# Editing a nanobody against a bacterial molybdenum cofactor carrier

The target, a bacterial molybdenum cofactor carrier: MQPVLKNLVSRIVSGGQTGADRAALDWAIRNDVPHGGWCPRGRKAEDGVLPAKYKLRETESKDYRQRTRQNVIDSDGTLVLNLGALDGGTLKTVSLAEQLGKPHLVLQLDSGISDEDVLHVLAWLRRESISILNVAGPRESKRLGIYSLTNELLDRVAKPAHYQPTEEKIEVGRAGRPPEIGTYTPPVSYQARKRKPSNSSS

The starting nanobody: EVQLVESGGGLVQPGGSLTLSCAASGFSVSNYIMAWYRQAPGKKRELVAGVVDPRNTVYMDSVKGRFTISRDNAKNSVYLQMNSLRAEDTAVYYCAALDPYTTKGVYWGQGTLVTVSS

In silico complex, binder last:
């Protein structure tokens, strides 16, 4: 039997860094989803040498950029979870995915995770036929809280087939803003035509 | 031209059930993320439920276990089964077609009023 995110992914990969990367690996391990990915030579992360439980392959270089590139190449698509400005290594990951023509989706989570965010990820995973999912985002020291947000997103994306919500709910920063951050631009023929919703008088 | 037409709203007592229907014309529901939104007086419009396919649905927390969204591609229609209705479910309910790439609303219905009152 193949453990997947409710029939959508067969493997989660990341670079093993703190923050989004680590949360994705920890989440996969806890949920019996196969995990992998590339890490720098020496298995380095900002919090030290990566424990052996993370089944990551080492690139030839100690440079984080080599393993980032390899994870984009060796996956079907990259989910980027971001807080604050899209910059640094997180922006580089997006740029690499664009340059390589690989599917990617950027979620801006400053206001927490909305139901629209979850719906967006589910639709994206299906549309791009993603089986091997690369997860990227800032390291924890740069964007405190991204680890927890990454866990929450993956939990919520994985839940729909077995609906058993946790009785203890914590409301996570809903601001009512649409989750509309993206470097992905749909083909011009997919852009919404200008029209008003017919519900303006209700 | 493109239309989404909701029906099935009405007055119901707490604990009751309603089925909302949304008939689409001018486009195929299978090409979009279909969703139900609601707007109560004085509140912002909020996502109630969304469907990508039968196994990939999202529900707002307060309706989980009570509401079920479904899509019938052959009838080009979307449904919301609402059970165990509560006063706080009172709102105008809107059917929407969302862009599968951006999740922004592309087409919207006129809305159908649901009133839950004892």
């Amino acid at each position: 039997m193949q453990p997947v995110l409710k029939n959508l992914v067969s493997r989660i990969v990341s670079g093993g860094q703190t923050g989004a990367d680590r949360a994705a690996l920890d989440w996969a391990i806890r949920n019996d989803v196969p995990h992998g990915g590339w890490c720098p030579r020496g298995r380095k992360a900002e919090d030290g040498v990566l424990p052996a439980k993370y089944k990551l392959r080492e690139t030839e270089s100690k440079d984080y950029r080599q393993r980032t590139r390899q994870n984009v190449i060796d996956s079907d698509g990259t989910l980027v979870l971001n807080l604050g400005a899209l910059d640094g290594g997180t922006l580089k990951t997006v740029s690499l995915a664009e340059q390589l023509g690989k599917p990617h989706l950027v979620l801006q989570l400053d206001s927490g995770i909305s139901d629209e965010d979850v719906l967006h990820v589910l639709a994206w995973l299906r549309r791009e036929s993603i089986s091997i999912l690369n997860v990227a985002g800032p390291r924890e020291s740069k964007r405190l809280g991204i680890y927890s947000l990454t866990n929450e997103l993956l939990d919520r994306v994985a839940k729909p087939a077995h609906y058993q919500p946790t009785e203890e709910k914590i409301e996570v920063g809903r601001a009512g803003r649409p989750p509309e951050i993206g470097t992905y631009t749909p083909p011009v023929s997919y852009q919404a035509r200008k029209r008003k919703p017919s519900n303006s008088s209700s | 031209e493109v239309q989404l037409v909701e029906s099935g709203g009405g007055l119901v007592q707490p604990g009751g059930s309603l089925t909302l229907s949304c008939a689409a014309s001018g486009f195929s529901v299978s090409n979009y993320i279909m969703a139900w939104y609601r707007q109560a007086p004085g509140k912002k419009r909020e996502l109630v439920a969304g469907v990508v396919d039968p196994r990939n649905t999202v529900y707002m927390d307060s309706v989980k276990g009570r509401f079920t969204i479904s899509r019938d591609n052959a009838k080009n229609s979307v449904y919301l089964q609402m059970n165990s209705l509560r006063a706080e479910d009172t709102a105008v309910y809107y059917c929407a077609a969302l862009d599968p790439y951006t999740t922004k609303g592309v087409y919207w219905g006129q809305g159908t009023l649901v009133t839950v009152s004892s």

Residues are numbered sequentially along each chain, not by an antibody scheme. Every structure and binding effect described here is computed rather than measured.

The site centers on a helical stretch of the target, with acidic Asp115 and Glu116 at one end, hydrophobic Val118, Leu119 and Ala123 around His120, and basic Arg126 and Arg127 at the other end. The binder covers the hydrophobic part with Ile33 from its CDR1 loop and Val52 and Val58 from CDR2. Its Leu47 lies against the acidic end, its Asp53 forms a salt bridge with target Arg126, and its CDR3 meets target His120 and Arg127.

Each candidate is compared with the parent sequence, meaning the best design so far.

## Threonine in place of Leu98

Problem: How does the binder fare with threonine in place of Leu98, in CDR3?

Solution: It ranks far lower, and the parent sequence stays. Leu98 only grazes target Leu119, yet with threonine the binder cannot be placed reliably on the target. So slight a contact explains little, though a shorter, more polar side chain may give the loop less internal support.

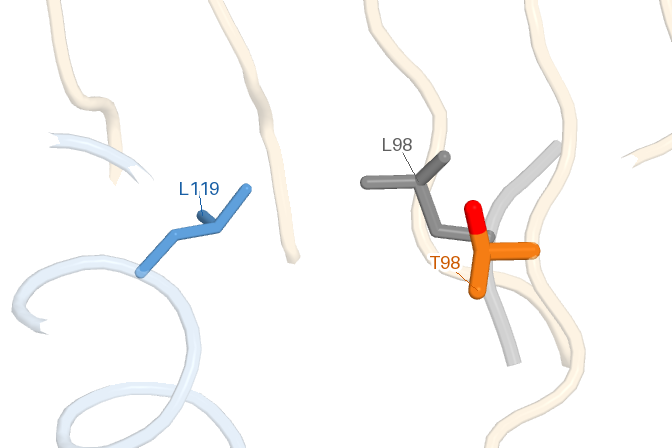
Threonine (orange) in place of binder Leu98 (gray), overlaid on the parent pose, with target Leu119 in blue. Dashes in these pictures mark polar contacts in a single prediction; the description keeps to bonds found in a majority of the models.

## Valine in place of Thr102

Problem: What follows from valine in place of Thr102, also in the binder's CDR3?

Solution: The predicted effect is strongly negative, and the edit is dropped. Thr102 has marginal contact with target His120, while the candidate has no dependable pose. Valine keeps threonine's shape but trades a hydroxyl for a methyl, which suggests that the hydroxyl matters, perhaps to the loop's conformation.

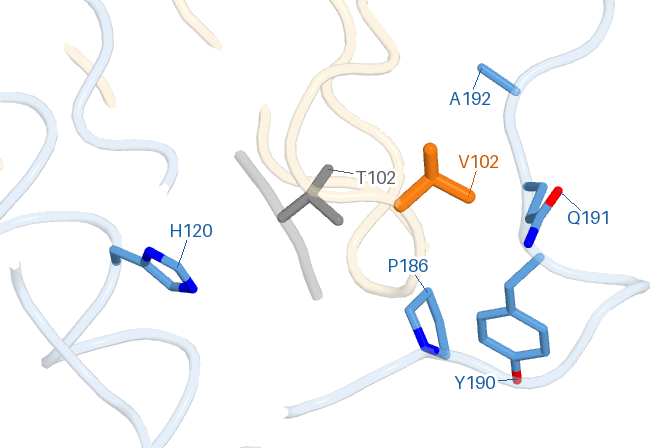
Valine in place of binder Thr102, overlaid on the parent pose, with target His120, Pro186 and Tyr190.

## Tryptophan in place of Val106, glutamine in place of Tyr107

Problem: Where does a candidate rank with tryptophan in place of Val106 and glutamine in place of Tyr107, at the end of CDR3?

Solution: It comes out far behind in the prediction, so neither edit is kept. In the parent sequence, Val106 rests against target Arg195 and Tyr107 has no consistent partner on the target. No convincing complex emerges after the edits. Added bulk at 106 or the lost ring at 107 could be responsible.

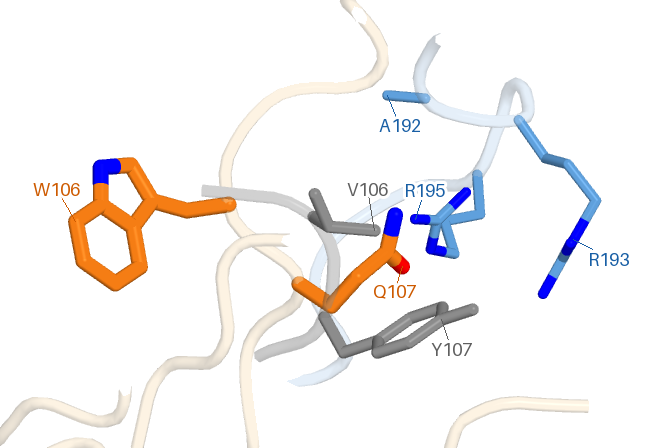
Tryptophan and glutamine in place of binder Val106 and Tyr107, overlaid on the parent pose, with target Ala192, Arg193 and Arg195.

## Isoleucine in place of Thr57

Problem: What does isoleucine in place of Thr57 do in the binder's CDR2?

Solution: The edit is computed to be strongly favorable, and this candidate becomes the parent sequence. Thr57 only brushes target Leu122. In a shifted pose, Ile57 lies against Ala161, His162 and Tyr163 in a target loop and forms a backbone-to-backbone hydrogen bond with Ala161. Target Tyr163 also gains backbone hydrogen bonds with binder Pro54 and Arg71, and contact with binder Ser70.

Isoleucine retains threonine's beta branching, which suits an extended backbone, and adds nonpolar surface. That surface plausibly holds the target loop close enough for the backbones to pair.

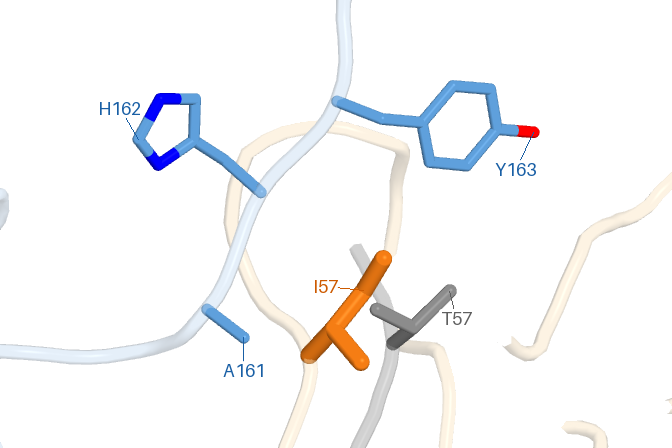
Isoleucine in place of binder Thr57, with target Ala161, His162 and Tyr163.

## Phenylalanine in place of Tyr32, tyrosine in place of Val58

Problem: How does the binder respond to phenylalanine in place of Tyr32 in CDR1, together with tyrosine in place of Val58 in CDR2?

Solution: It ranks much lower, and both edits are discarded. Tyr32 makes no lasting target contact, whereas Val58 nestles against target Asp115, Val118 and Leu119. The candidate's placement is uncertain. A tyrosine ring may be too large for the space against the helix, but the lost hydroxyl at 32 could also contribute.

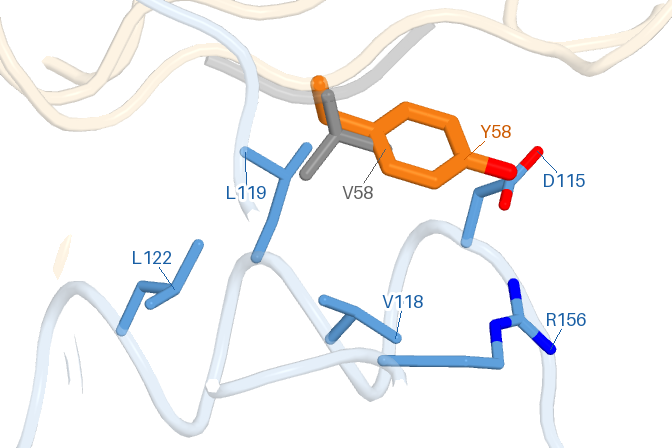
Tyrosine in place of binder Val58, overlaid on the parent pose, with target Asp115, Val118, Leu119 and Leu122.

## Lysine in place of Tyr59

Problem: What is the effect of lysine in place of Tyr59, in the binder's CDR2?

Solution: The predicted effect is large and negative, leaving the parent sequence unchanged. Tyr59 leans on target Ala161, and the lysine candidate yields no trustworthy pose. A flexible, charged chain is probably a poor substitute for a flat ring beside this small nonpolar residue.

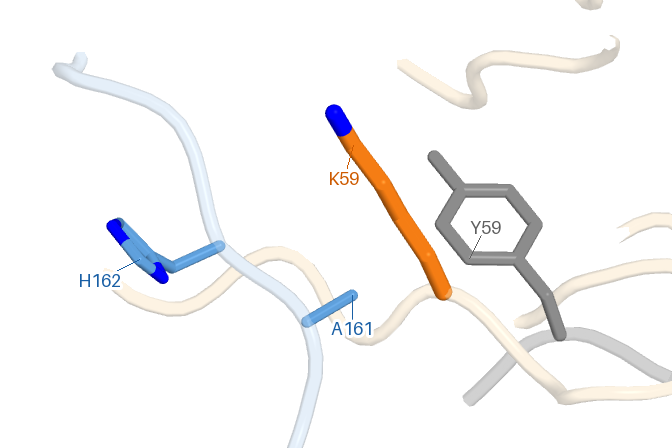
Lysine in place of binder Tyr59, overlaid on the parent pose, with target Ala161 and His162.

## Proline in place of Val51, glycine in place of Val58

Problem: What happens when CDR2 carries proline in place of Val51 and glycine in place of Val58?

Solution: The pair is computed to be highly unfavorable and is not retained. Binder Val51 scarcely reaches target Leu119, while Val58 covers target Asp115, Val118 and Leu119. With both replaced, the complex is poorly defined. Proline removes a backbone hydrogen-bond donor and glycine removes a packing side chain, so either might disrupt CDR2.

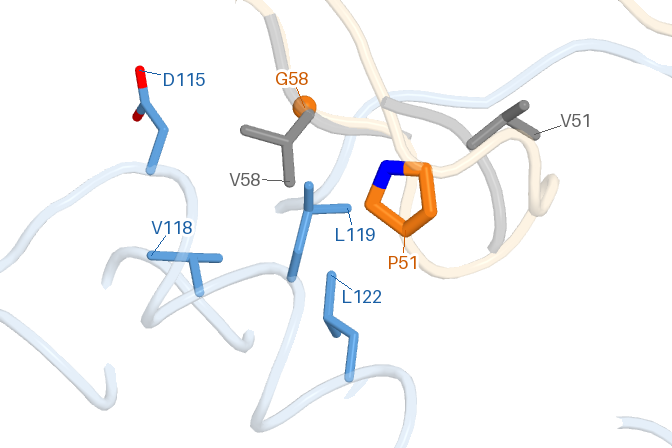
Proline and glycine in place of binder Val51 and Val58, overlaid on the parent pose, with target Asp115, Val118, Leu119 and Leu122.

## Glutamate in place of Tyr101

Problem: How does glutamate in place of Tyr101, in the binder's CDR3, compare with the parent sequence?

Solution: The candidate ranks lower and is set aside. The pose shifts, but glutamate, like tyrosine, makes a backbone hydrogen bond to target His120 and lies against target Arg127. These contacts do not explain the drop. No salt bridge appears, so the binder may be giving up aromatic surface without gaining a partner for its new charge.

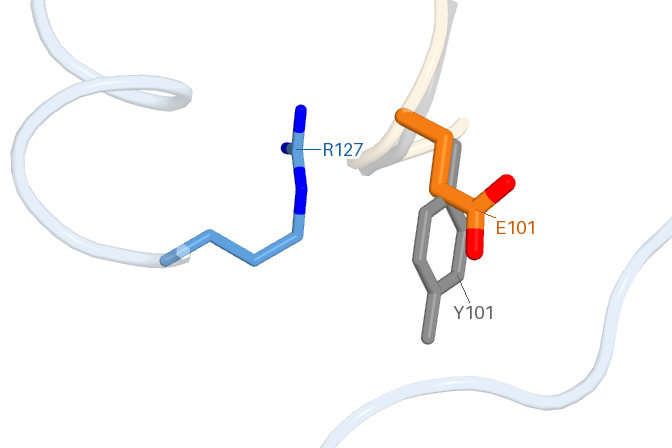
Glutamate in place of binder Tyr101, with target Arg127 and the parent binder overlaid on the candidate's pose.

## Glycine in place of Asp99

Problem: What comes of glycine in place of Asp99, in the binder's CDR3?

Solution: This candidate comes out far behind in the prediction, so Asp99 stays. The aspartate has no persistent target contact, yet the glycine version lacks a reliable pose. The cause may lie within the binder, where aspartate could help to hold the loop's shape.

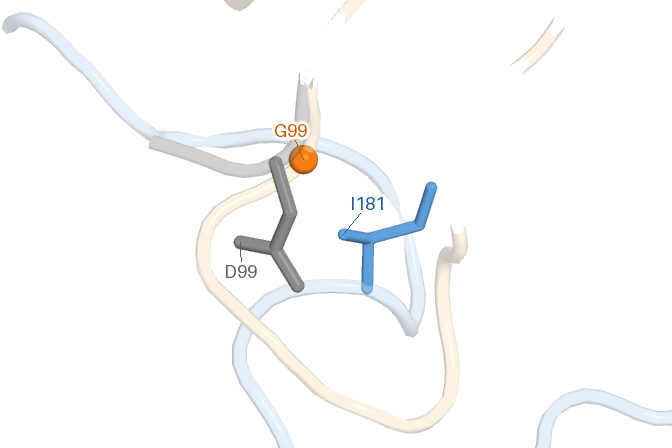
Glycine in place of binder Asp99, overlaid on the parent pose, with target Ile181.

## Arginine in place of Tyr59

Problem: How does the binder fare with arginine in place of Tyr59, in CDR2?

Solution: It ranks far lower, and tyrosine is retained. Tyr59 sits against target Ala161, whereas no arrangement with arginine is predicted with confidence. Together with the lysine result, this suggests that long, positively charged side chains cannot stand in for the ring.

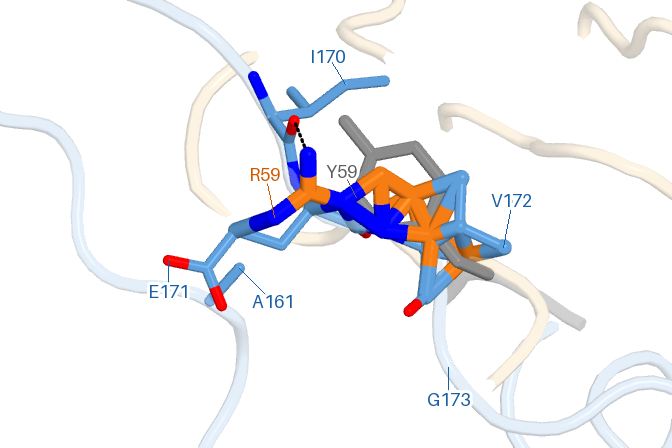
Arginine in place of binder Tyr59, with target Ala161, Ile170, Glu171 and Val172.

## Methionine in place of Ile57, proline in place of Tyr59

Problem: What do methionine in place of Ile57 and proline in place of Tyr59 do together in CDR2?

Solution: Their predicted effect is strongly negative, and neither is carried forward. Locally, little changes: Met57 keeps the backbone bond to target Ala161 and the contacts with Ala161 through Tyr163, and Pro59 still touches Ala161.

The pose shifts, however. Binder Val52 gains contact with target Arg126, but binder Asp61 approaches the like-charged target Asp115. Hydrogen bonds from binder Tyr37 to target Glu116 and from binder Pro54 to target Tyr163 disappear, as does contact between binder Leu47 and target Leu119. The cost seems spread across the interface and cannot be assigned to one edit.

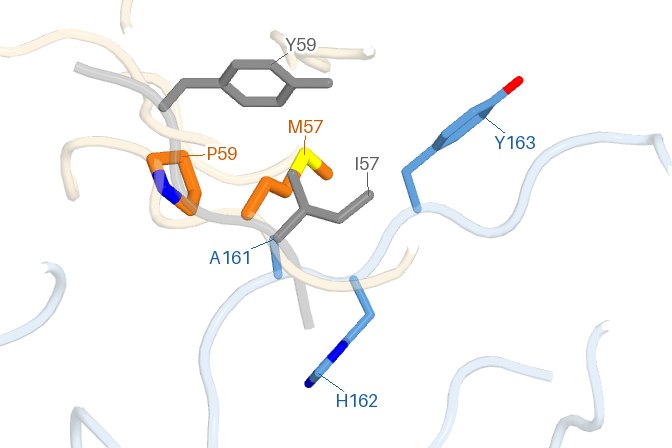
Methionine and proline in place of binder Ile57 and Tyr59, with target Ala161, His162 and Tyr163.

## Leucine in place of Gly50, phenylalanine in place of Tyr101

Problem: Where does the binder rank with leucine in place of Gly50 in CDR2 and phenylalanine in place of Tyr101 in CDR3?

Solution: It ranks much lower, and the parent sequence stands. Gly50 lies just within reach of target Leu119, and Tyr101 engages target His120 and Arg127. The edited binder has no well-defined placement. Leucine may crowd a spot that previously held no side chain, though its effect cannot be separated from the loss of tyrosine's hydroxyl.

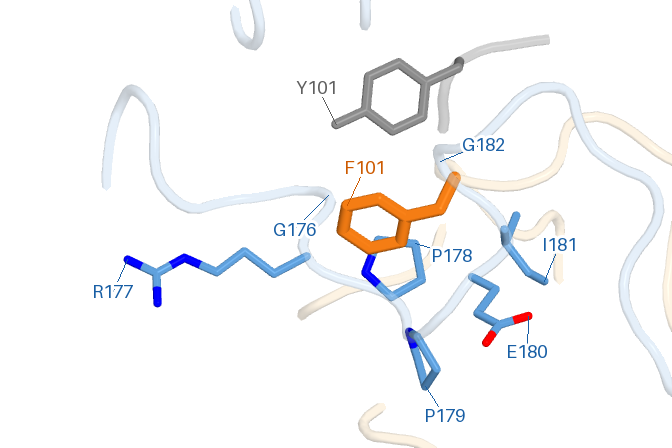
Phenylalanine in place of binder Tyr101, overlaid on the parent pose, with target Gly176 through Gly182.

## Serine in place of Asp99

Problem: What is the effect of serine in place of Asp99, in the binder's CDR3?

Solution: The edit is computed to be very unfavorable and is dropped. Asp99 has no regular target contact to lose, but serine, like glycine, leaves the pose uncertain. A small polar group is apparently not enough, which hints at a structural role for the carboxylate.

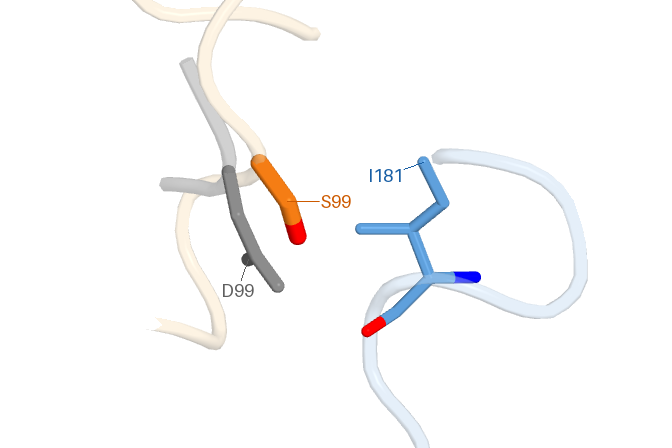
Serine in place of binder Asp99, overlaid on the parent pose, with target Ile181.

## Valine in place of Ile33, glutamate in place of Tyr101

Problem: What happens when valine in place of Ile33, in CDR1, accompanies glutamate in place of Tyr101, in CDR3?

Solution: The candidate comes out ahead in the prediction and becomes the parent sequence. Ile33 touches target Leu119 and Ala123, while the shorter valine reaches only Leu119. In a shifted pose, Glu101 keeps tyrosine's contacts with target His120 and Arg127 and adds a salt bridge to Arg127. Hydrogen bonds from binder Tyr37 to target Glu116 and from binder Pro100 to target Arg127 are lost.

Since glutamate alone ranks lower, the smaller residue at 33 may permit a pose in which the charges pair. Valine is not tested alone, so its effect without glutamate is unknown.

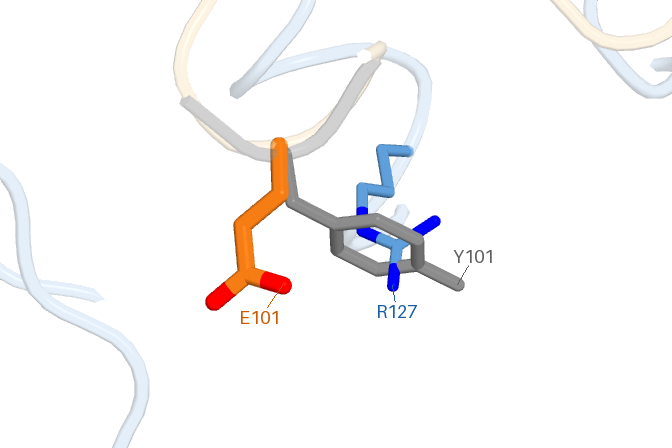
Glutamate in place of binder Tyr101, with target Arg127 and the parent binder overlaid on the candidate's pose.

## Isoleucine in place of Thr103

Problem: What follows from isoleucine in place of Thr103, in the binder's CDR3?

Solution: The predicted effect is positive, and the edit is kept. Thr103 contacts only target His120. In a different pose, Ile103 spans target Glu116, Leu119 and His120. These residues lie on neighboring turns of the helix, and a larger nonpolar side chain probably covers that face more fully.

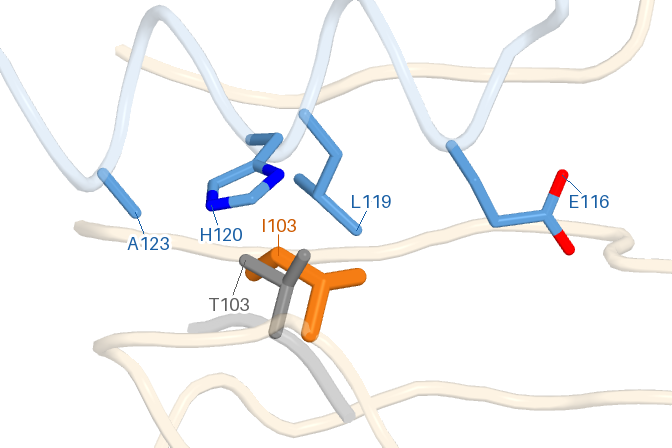
Isoleucine in place of binder Thr103, with target Glu116, Leu119, His120 and Ala123.

## The resulting design

The best design carries Val33, Ile57, Glu101 and Ile103. It ranks far higher than the start, and its interface is predicted with confidence.

Its sequence: EVQLVESGGGLVQPGGSLTLSCAASGFSVSNYVMAWYRQAPGKKRELVAGVVDPRNIVYMDSVKGRFTISRDNAKNSVYLQMNSLRAEDTAVYYCAALDPETIKGVYWGQGTLVTVSS

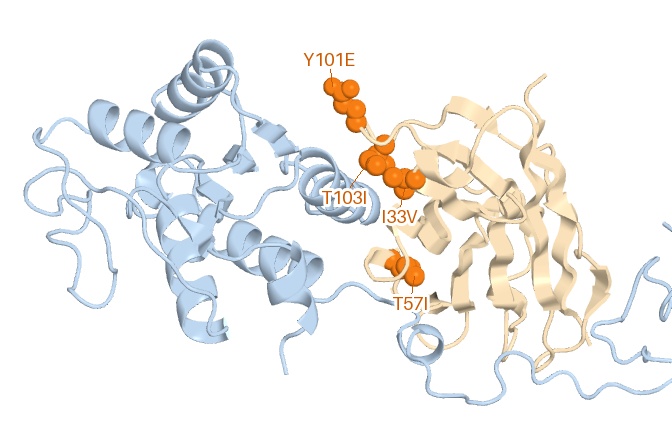
The whole final complex, with the target pale blue, the binder pale orange and the side chains that differ from the start as orange spheres.

## What this target wants from a binder

Along the target helix, the predictions favor aliphatic side chains around Leu119, supplied by binder Val33, Val58 and Ile103, with Leu47 and Val52 on either side. At the basic end, binder Asp53 forms a salt bridge with target Arg126, and binder Pro100 again makes its backbone bond to target Arg127. Binder Glu101 is favored only alongside Val33, and in the final model it touches Arg127 without the salt bridge.

At the target loop from Ala161 to Tyr163, the predictions favor a branched, nonpolar isoleucine at binder position 57 and the tyrosine ring at 59. Backbone hydrogen bonds involving binder Pro54, Ile57 and Arg71 complete this patch.

The predictions disfavor lysine or arginine at binder position 59, and pairs of edits that bring proline into CDR2 or extra bulk to positions 50 or 58. They also favor keeping binder Leu98, Asp99 and Thr102: these make little or no target contact, yet every replacement tried ranks far lower.